# Mutating a minibinder against a Citrobacter PmrD domain protein

The target is the signal transduction protein PmrD domain-containing protein from Citrobacter.

Target sequence: MEWHVKKSCCLKKTGKIYIVICDSGGSLKMLAEAQTSERVNVGDLLSPLKDALYCINLDTSRVIKIIDARQYHCDDWQRLLHLSEGK

Starting binder sequence: PYSEELIQSVLDQAMRRIEELARELSPRRRRRFREWMTRLVLDSIAEEVAKAGPESTAEQLREFLSKIIETIEFVHEVMLSAQQ

All structures and binding outcomes here are predictions drawn from modeled complexes, not measurements.

1. How does the Trp36Tyr, Leu40Asn, Glu47Tyr variant stack up against the starting binder? Far behind it in predicted binding. Asn40 gains a backbone hydrogen bond but gives up leucine's packing against target Leu28 and Met30. Tyr47 loses the salt bridge to target Lys29, and Tyr36 no longer reaches target Ala69. Lost nonpolar contact and charge pairing may both contribute, and the starting binder remains the parent sequence.

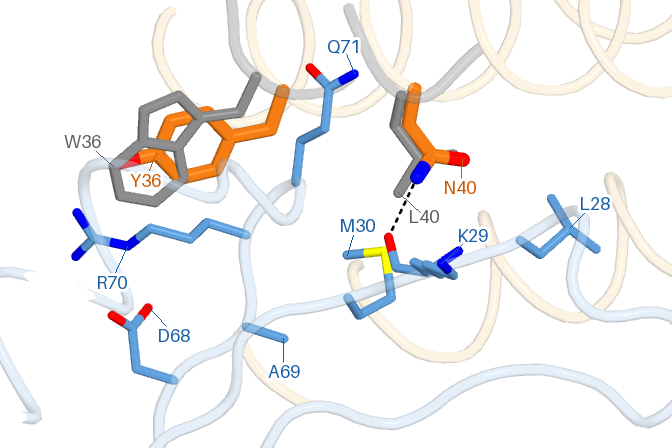
Leu40Asn and Trp36Tyr near target Leu28, Met30 and Arg70, with old side chains gray, new ones orange and target residues blue. Here and below, any dashes link polar atoms that lie close in one sampled model; only those that persist from model to model count as bonds in the text.

2. Do Arg39Phe and Glu70Pro hurt binding? No, predicted binding is essentially unchanged. Phe39 only grazes target Gln71, while Pro70 rests against target Met1 without glutamate's hydrogen bond. Neither original side chain seems essential, though new contacts with target Ala52 and Ala69 may compensate. Neither mutation is kept.

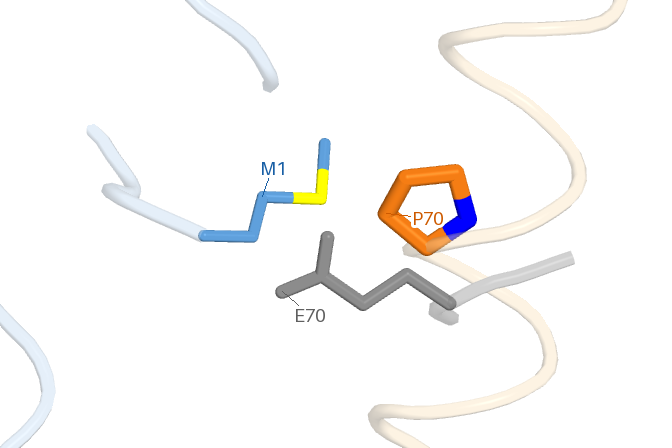
Glu70Pro beside target Met1.

3. Is binding diminished in the Trp36Tyr, Thr71Asn variant? Yes, the model has it diminished. The smaller ring at 36 loses most of its contact with target Ala69 and Arg70. Asn71 loses target Trp3, and without threonine's methyl group it may suit this nonpolar patch less well.

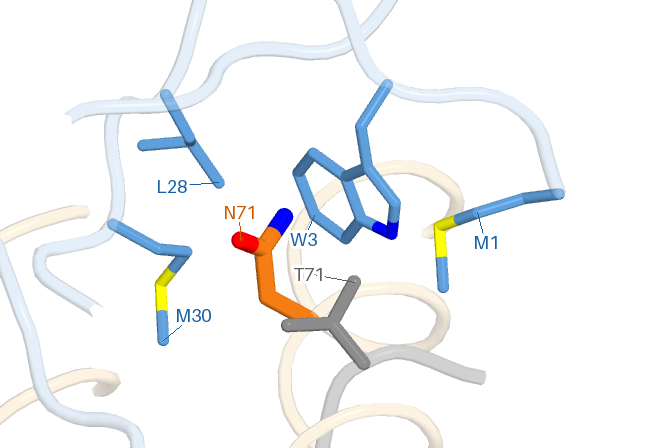
Thr71Asn among target Trp3, Leu28 and Met30.

4. Is binding lower or higher after Leu40Ser and Glu47Met? Much lower, by prediction. Both sit on the binder's second helix, where the short serine leaves target Leu28 and Met30, and the uncharged methionine cannot pair with target Lys29. These losses echo variant 1, but neither variant separates the two positions.

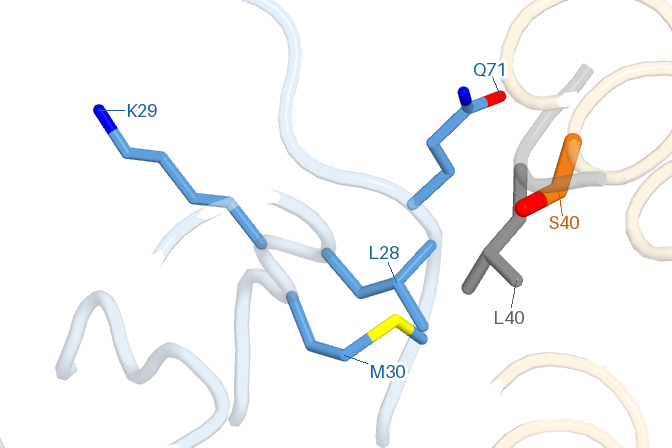
Leu40Ser near target Leu28, Met30 and Gln71.

5. With Arg39Glu and Val75Ile in the binder, is the complex more or less stable? It is predicted to be less stable. Glu39 only brushes target Gln71 and His73. Ile75 settles against target Met30, but binder Phe74 loses target Tyr54 and binder Val78 loses target Ile67. Extra bulk at 75 may unseat its neighbors on the third helix.

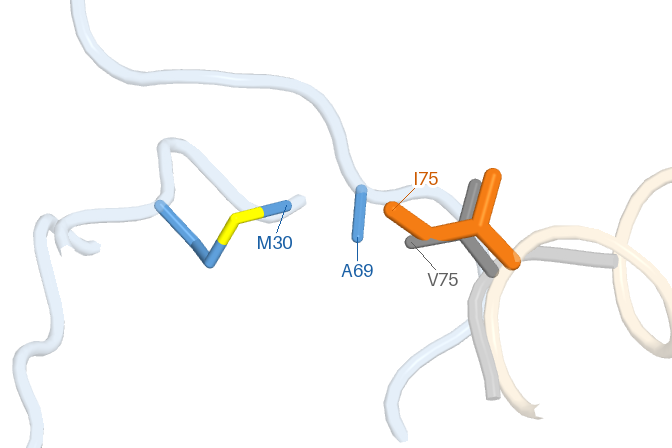
Val75Ile beside target Met30 and Ala69.

6. What do Phe64Asn, Glu70Gln and Val78Phe do to affinity? They sharply reduce predicted affinity. The variant cannot be placed reliably on the target, so its contacts are unknown. In the parent sequence, Phe64 covers target Ser27 and Leu28, and Val78 fits against target Ile67 and Asp68. Removing one ring and crowding in another could disturb both sites.

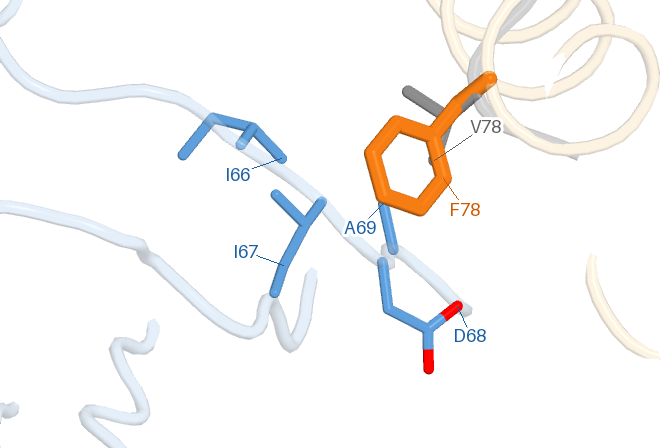
Val78Phe, overlaid on the parent's pose, near target Ile66, Ile67, Asp68 and Ala69.

7. How does the Lys67Ile, Val78Met variant compare with the parent sequence? It falls behind in predicted binding. Isoleucine at binder position 67 gives up a salt bridge to target Asp23 and a hydrogen bond to target Ser24, and binder Phe64 slips off target Leu28. Met78 touches more of the target strand from Ile66 to Ala69, apparently without making up the loss.

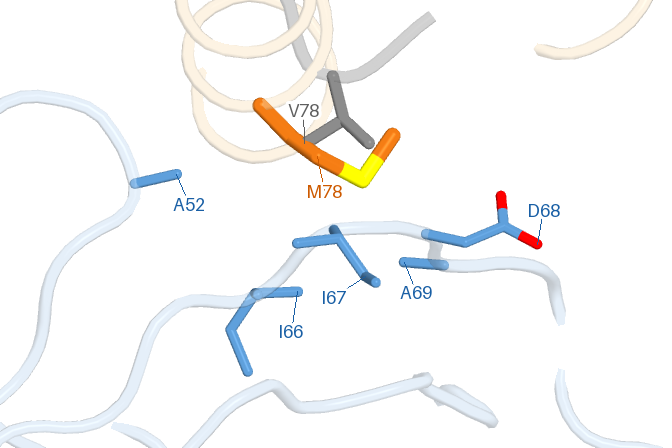
Val78Met along target Ile66 to Ala69.

8. Do Glu48Gln and Phe74Asn hurt binding? Yes, severely, in the prediction. Phe74 lies against target Met30, Ala52, Tyr54 and Ile66, whereas the small, polar Asn74 makes only glancing contacts, probably leaving this hydrophobic surface poorly covered. Gln48 also loses the hydrogen bond to target Ser27.

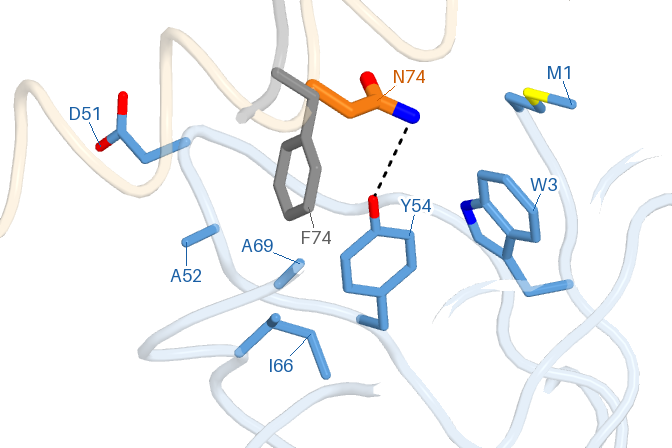
Phe74Asn among target Trp3, Ala52, Tyr54 and Ile66.

9. Is binding diminished in the Lys51His, Glu70Tyr, Thr71Arg variant? Yes, predicted binding is greatly diminished, and no trustworthy bound arrangement emerges. In the parent sequence, Thr71 nestles among target Trp3, Leu28 and Met30, an unlikely home for a long, charged arginine. The hydrogen bonds from binder Lys51 to target Gly25 and Ser27, and from binder Glu70 to target Met1, may also be lost.

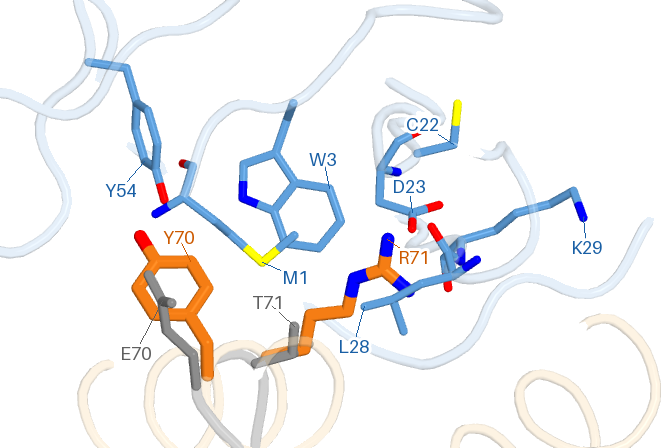
Thr71Arg and Glu70Tyr, overlaid on the parent's pose, near target Met1, Trp3 and Leu28.

10. Is binding lower or higher after Glu70Lys and Phe74Gln? Neither; it is predicted to be about the same. Lys70 stays against target Met1 but loses its hydrogen bond. Gln74 replaces the ring's packing with hydrogen bonds to target Trp3, Tyr54 and the Met1 backbone. One methylene longer than asparagine, glutamine seems to reach partners that Asn74 cannot. The parent sequence stays.

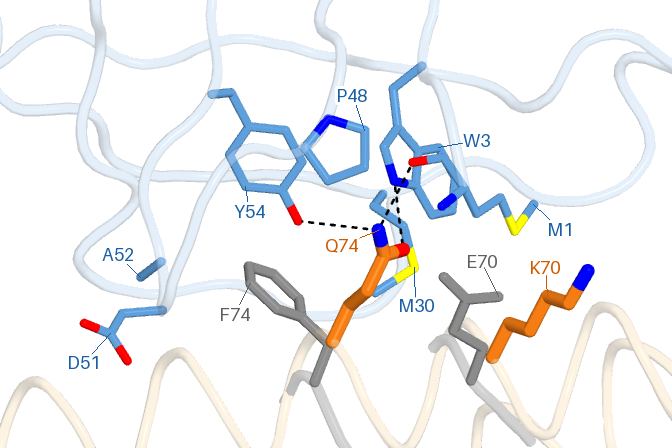
Phe74Gln and Glu70Lys near target Met1, Trp3 and Tyr54.

11. Would Thr71Met and Val75Ile make the complex more or less stable? Far less stable, as modeled. Met71 keeps target Leu28 and Met30 but loses Trp3, as Asn71 does, while Ile75 again meets target Met30. Two enlarged side chains a helical turn apart may crowd the interface, though the contacts alone do not explain so large a drop.

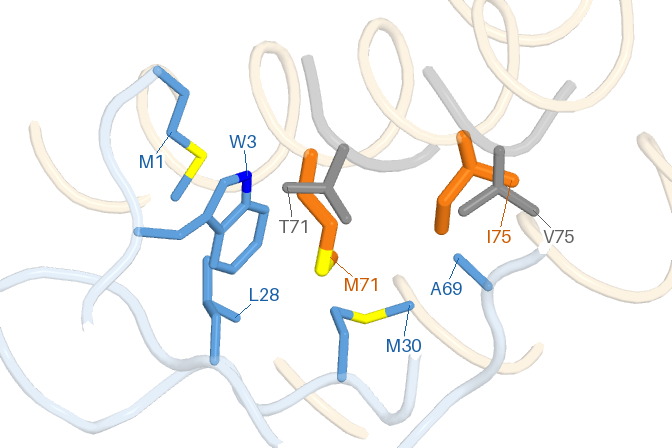
Thr71Met and Val75Ile near target Trp3, Leu28 and Met30.

12. What do Ser44Tyr, Glu48His and Val78Asn do to affinity? They are predicted to reduce it. Tyr44 and Asn78 gain hydrogen bonds to the target backbone at Lys29 and Ile66, respectively. However, His48 lets go of target Ser27, and valine's packing against target Ile67 and Asp68 disappears. The new bonds may not repay the cost of stripping water from polar groups.

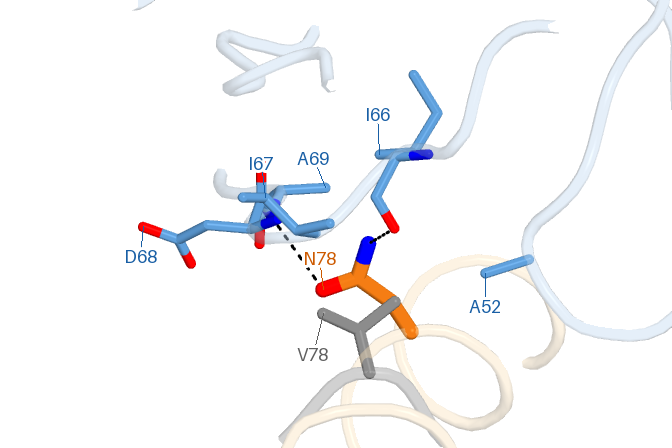
Val78Asn beside target Ile66, Ile67 and Asp68.

13. Where does the Glu47Ile, Glu70Val variant stand against the parent sequence? Behind it on computed binding. Ile47 still touches target Ser27 and Val70 still touches target Met1, but the salt bridge to target Lys29 and the backbone hydrogen bond to target Met1 are gone. Because variants 2 and 10 tolerate losing that hydrogen bond, the salt bridge is the likelier cause.

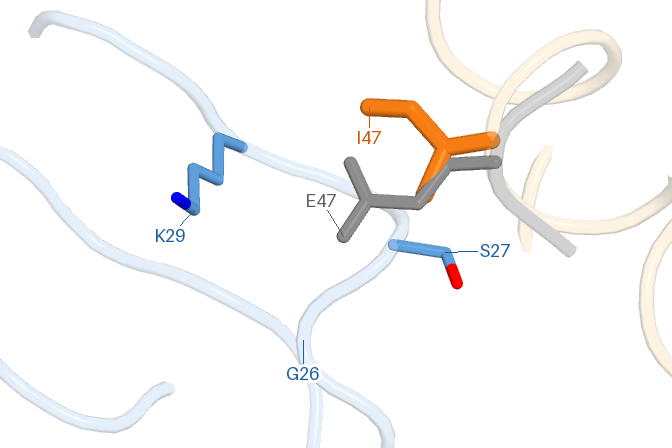
Glu47Ile near target Ser27 and Lys29.

14. Do Val10Ala, Leu11Val and Lys67Arg hurt binding? No, they are predicted to help. Arg67 gives up target Met1 and Ser24 but keeps the salt bridge to target Asp23 and now also lies against it. Its broad guanidinium group may suit that carboxylate well. Binder Glu77 and Val78 gain target Ala52 and Ala69, respectively. Positions 10 and 11, on the binder's first helix, make no lasting target contact but could adjust the fold, so credit cannot be assigned. This variant becomes the parent sequence.

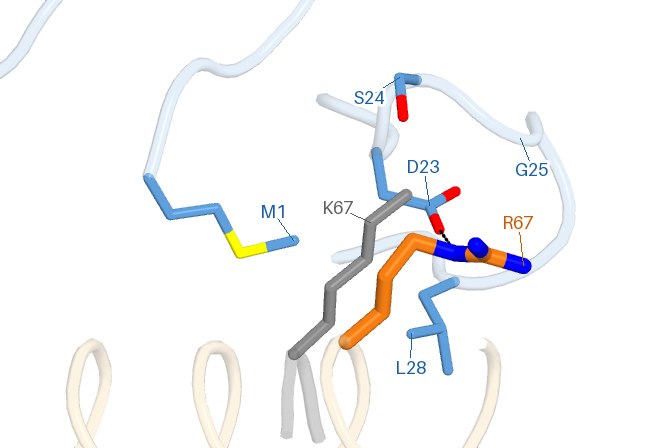
Lys67Arg near target Met1, Asp23 and Ser24.

15. Is binding diminished in the Arg39Gln, Lys51His, Val78Trp variant? Yes, it is expected to fall steeply, and the model finds no dependable placement. Binder Arg39 and Lys51 hardly meet the target in the new parent sequence, while Val78 fits along target Ile66 to Ala69. Suspicion therefore falls on the bulky tryptophan, much as on Phe78 in variant 6.

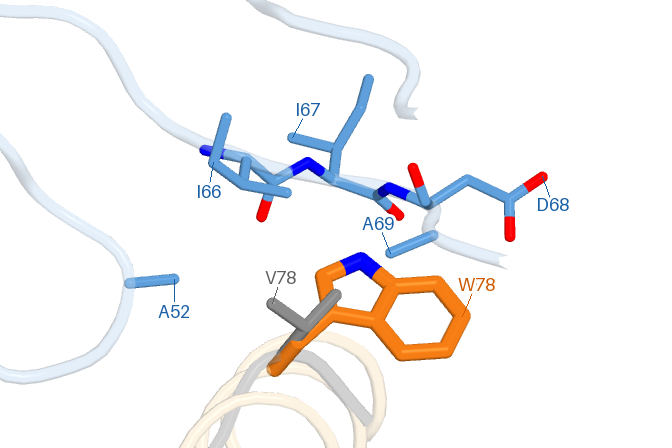
Val78Trp near target Ala52 and Ile66 to Ala69.

16. Is binding lower or higher after Leu40Met, Phe64Trp and Glu70Gln? Lower, by prediction. Met40 adds contact with target Met30, and Gln70 stays against target Met1. Trp64, however, loses phenylalanine's hold on target Leu28, suggesting that the larger ring fits poorly. Binder Glu77 also comes near the like-charged target Asp51.

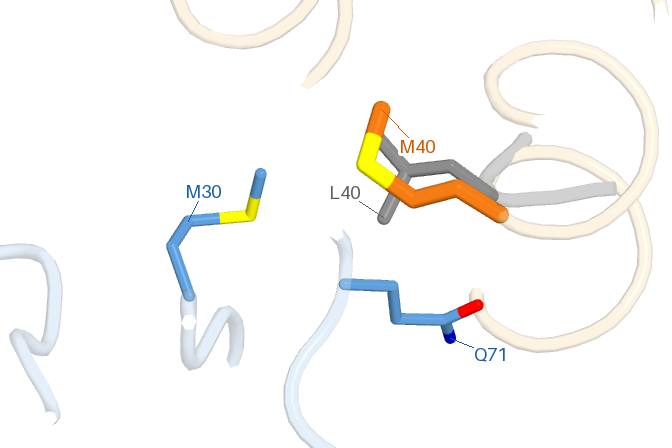
Leu40Met beside target Met30 and Gln71.

17. With Glu35Arg and Trp36Glu in the binder, is the complex more or less stable? More stable, as modeled. Where Trp36 leans on target Arg70, Glu36 forms a salt bridge with it. Binder Arg32 now pairs with target Asp68, though it also nears the positive target Arg70, and binder Arg39 meets target His73. Better charge matching is a plausible reason, although Arg35, with no steady contact, may help indirectly. Both mutations are carried forward.

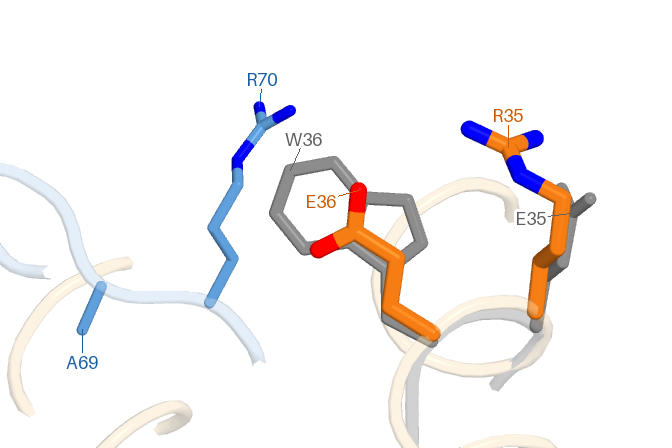
Trp36Glu and Glu35Arg near target Ala69 and Arg70.

18. What do Phe64Thr, Phe74Gly and Glu77His do to affinity? They greatly reduce predicted affinity. Thr64 leaves target Leu28, and Gly74 has no side chain to cover target Trp3, Ile21, Tyr54, Ile66 and Ala69. Glycine may also weaken the helix. His77 gains a hydrogen bond to the backbone of target Asp51, but binder Glu36 loses its salt bridge. The missing rings probably explain much of the drop.

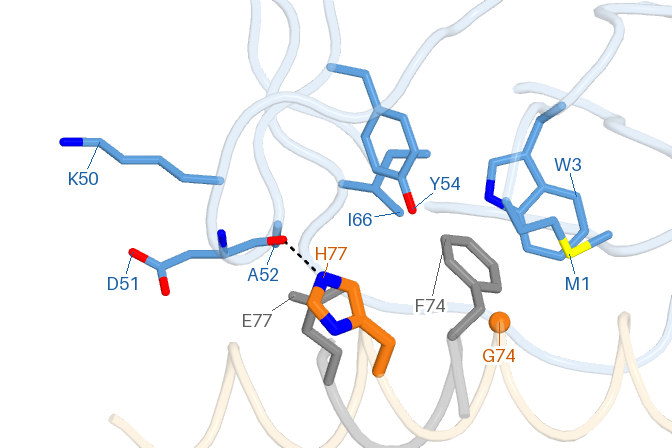
Phe74Gly and Glu77His near target Trp3, Asp51 and Tyr54.

The best design is variant 17, which carries Val10Ala, Leu11Val, Glu35Arg, Trp36Glu and Lys67Arg and is predicted to bind far better than the starting binder.

Final binder sequence: PYSEELIQSAVDQAMRRIEELARELSPRRRRRFRREMTRLVLDSIAEEVAKAGPESTAEQLREFLSRIIETIEFVHEVMLSAQQ

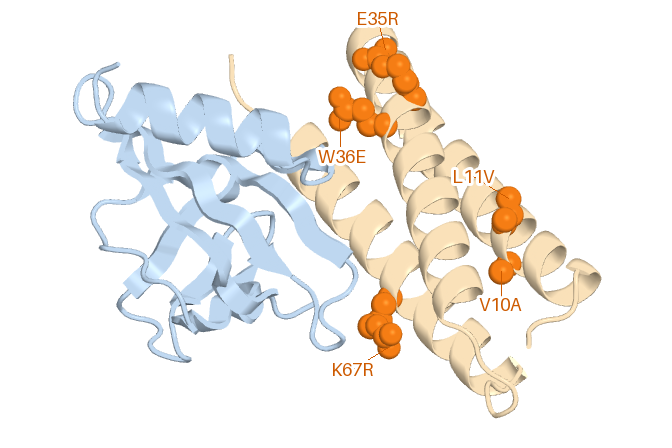
The final complex, with the target pale blue, the binder pale orange and side chains changed from the start as orange spheres.

The predictions favor a closely fitted, largely nonpolar face on the binder's third helix. Phe64 and Ile68 cover target Leu28, Thr71 meets target Trp3 and Met30, Phe74 spans the patch around target Tyr54, and Val78 lies along target Ile66 to Ala69. A hydrogen-bonding glutamine also appears tolerable at 74.

Around that face, the predictions favor complementary charges: binder Arg67 for target Asp23, binder Glu36 for target Arg70, and binder Arg32 for target Asp68. Binder Leu40 and Glu47 seem worth keeping, although the Glu47 salt bridge is not among the final contacts. Binder position 70 appears more forgiving.

Since every variant combines mutations, the cautions are inferences. The predictions disfavor larger side chains at binder positions 71, 75 and 78, especially aromatic rings at 78, as well as replacing Phe64, shrinking Phe74 to asparagine or glycine, making position 40 polar, and removing the charge at 47 or 67.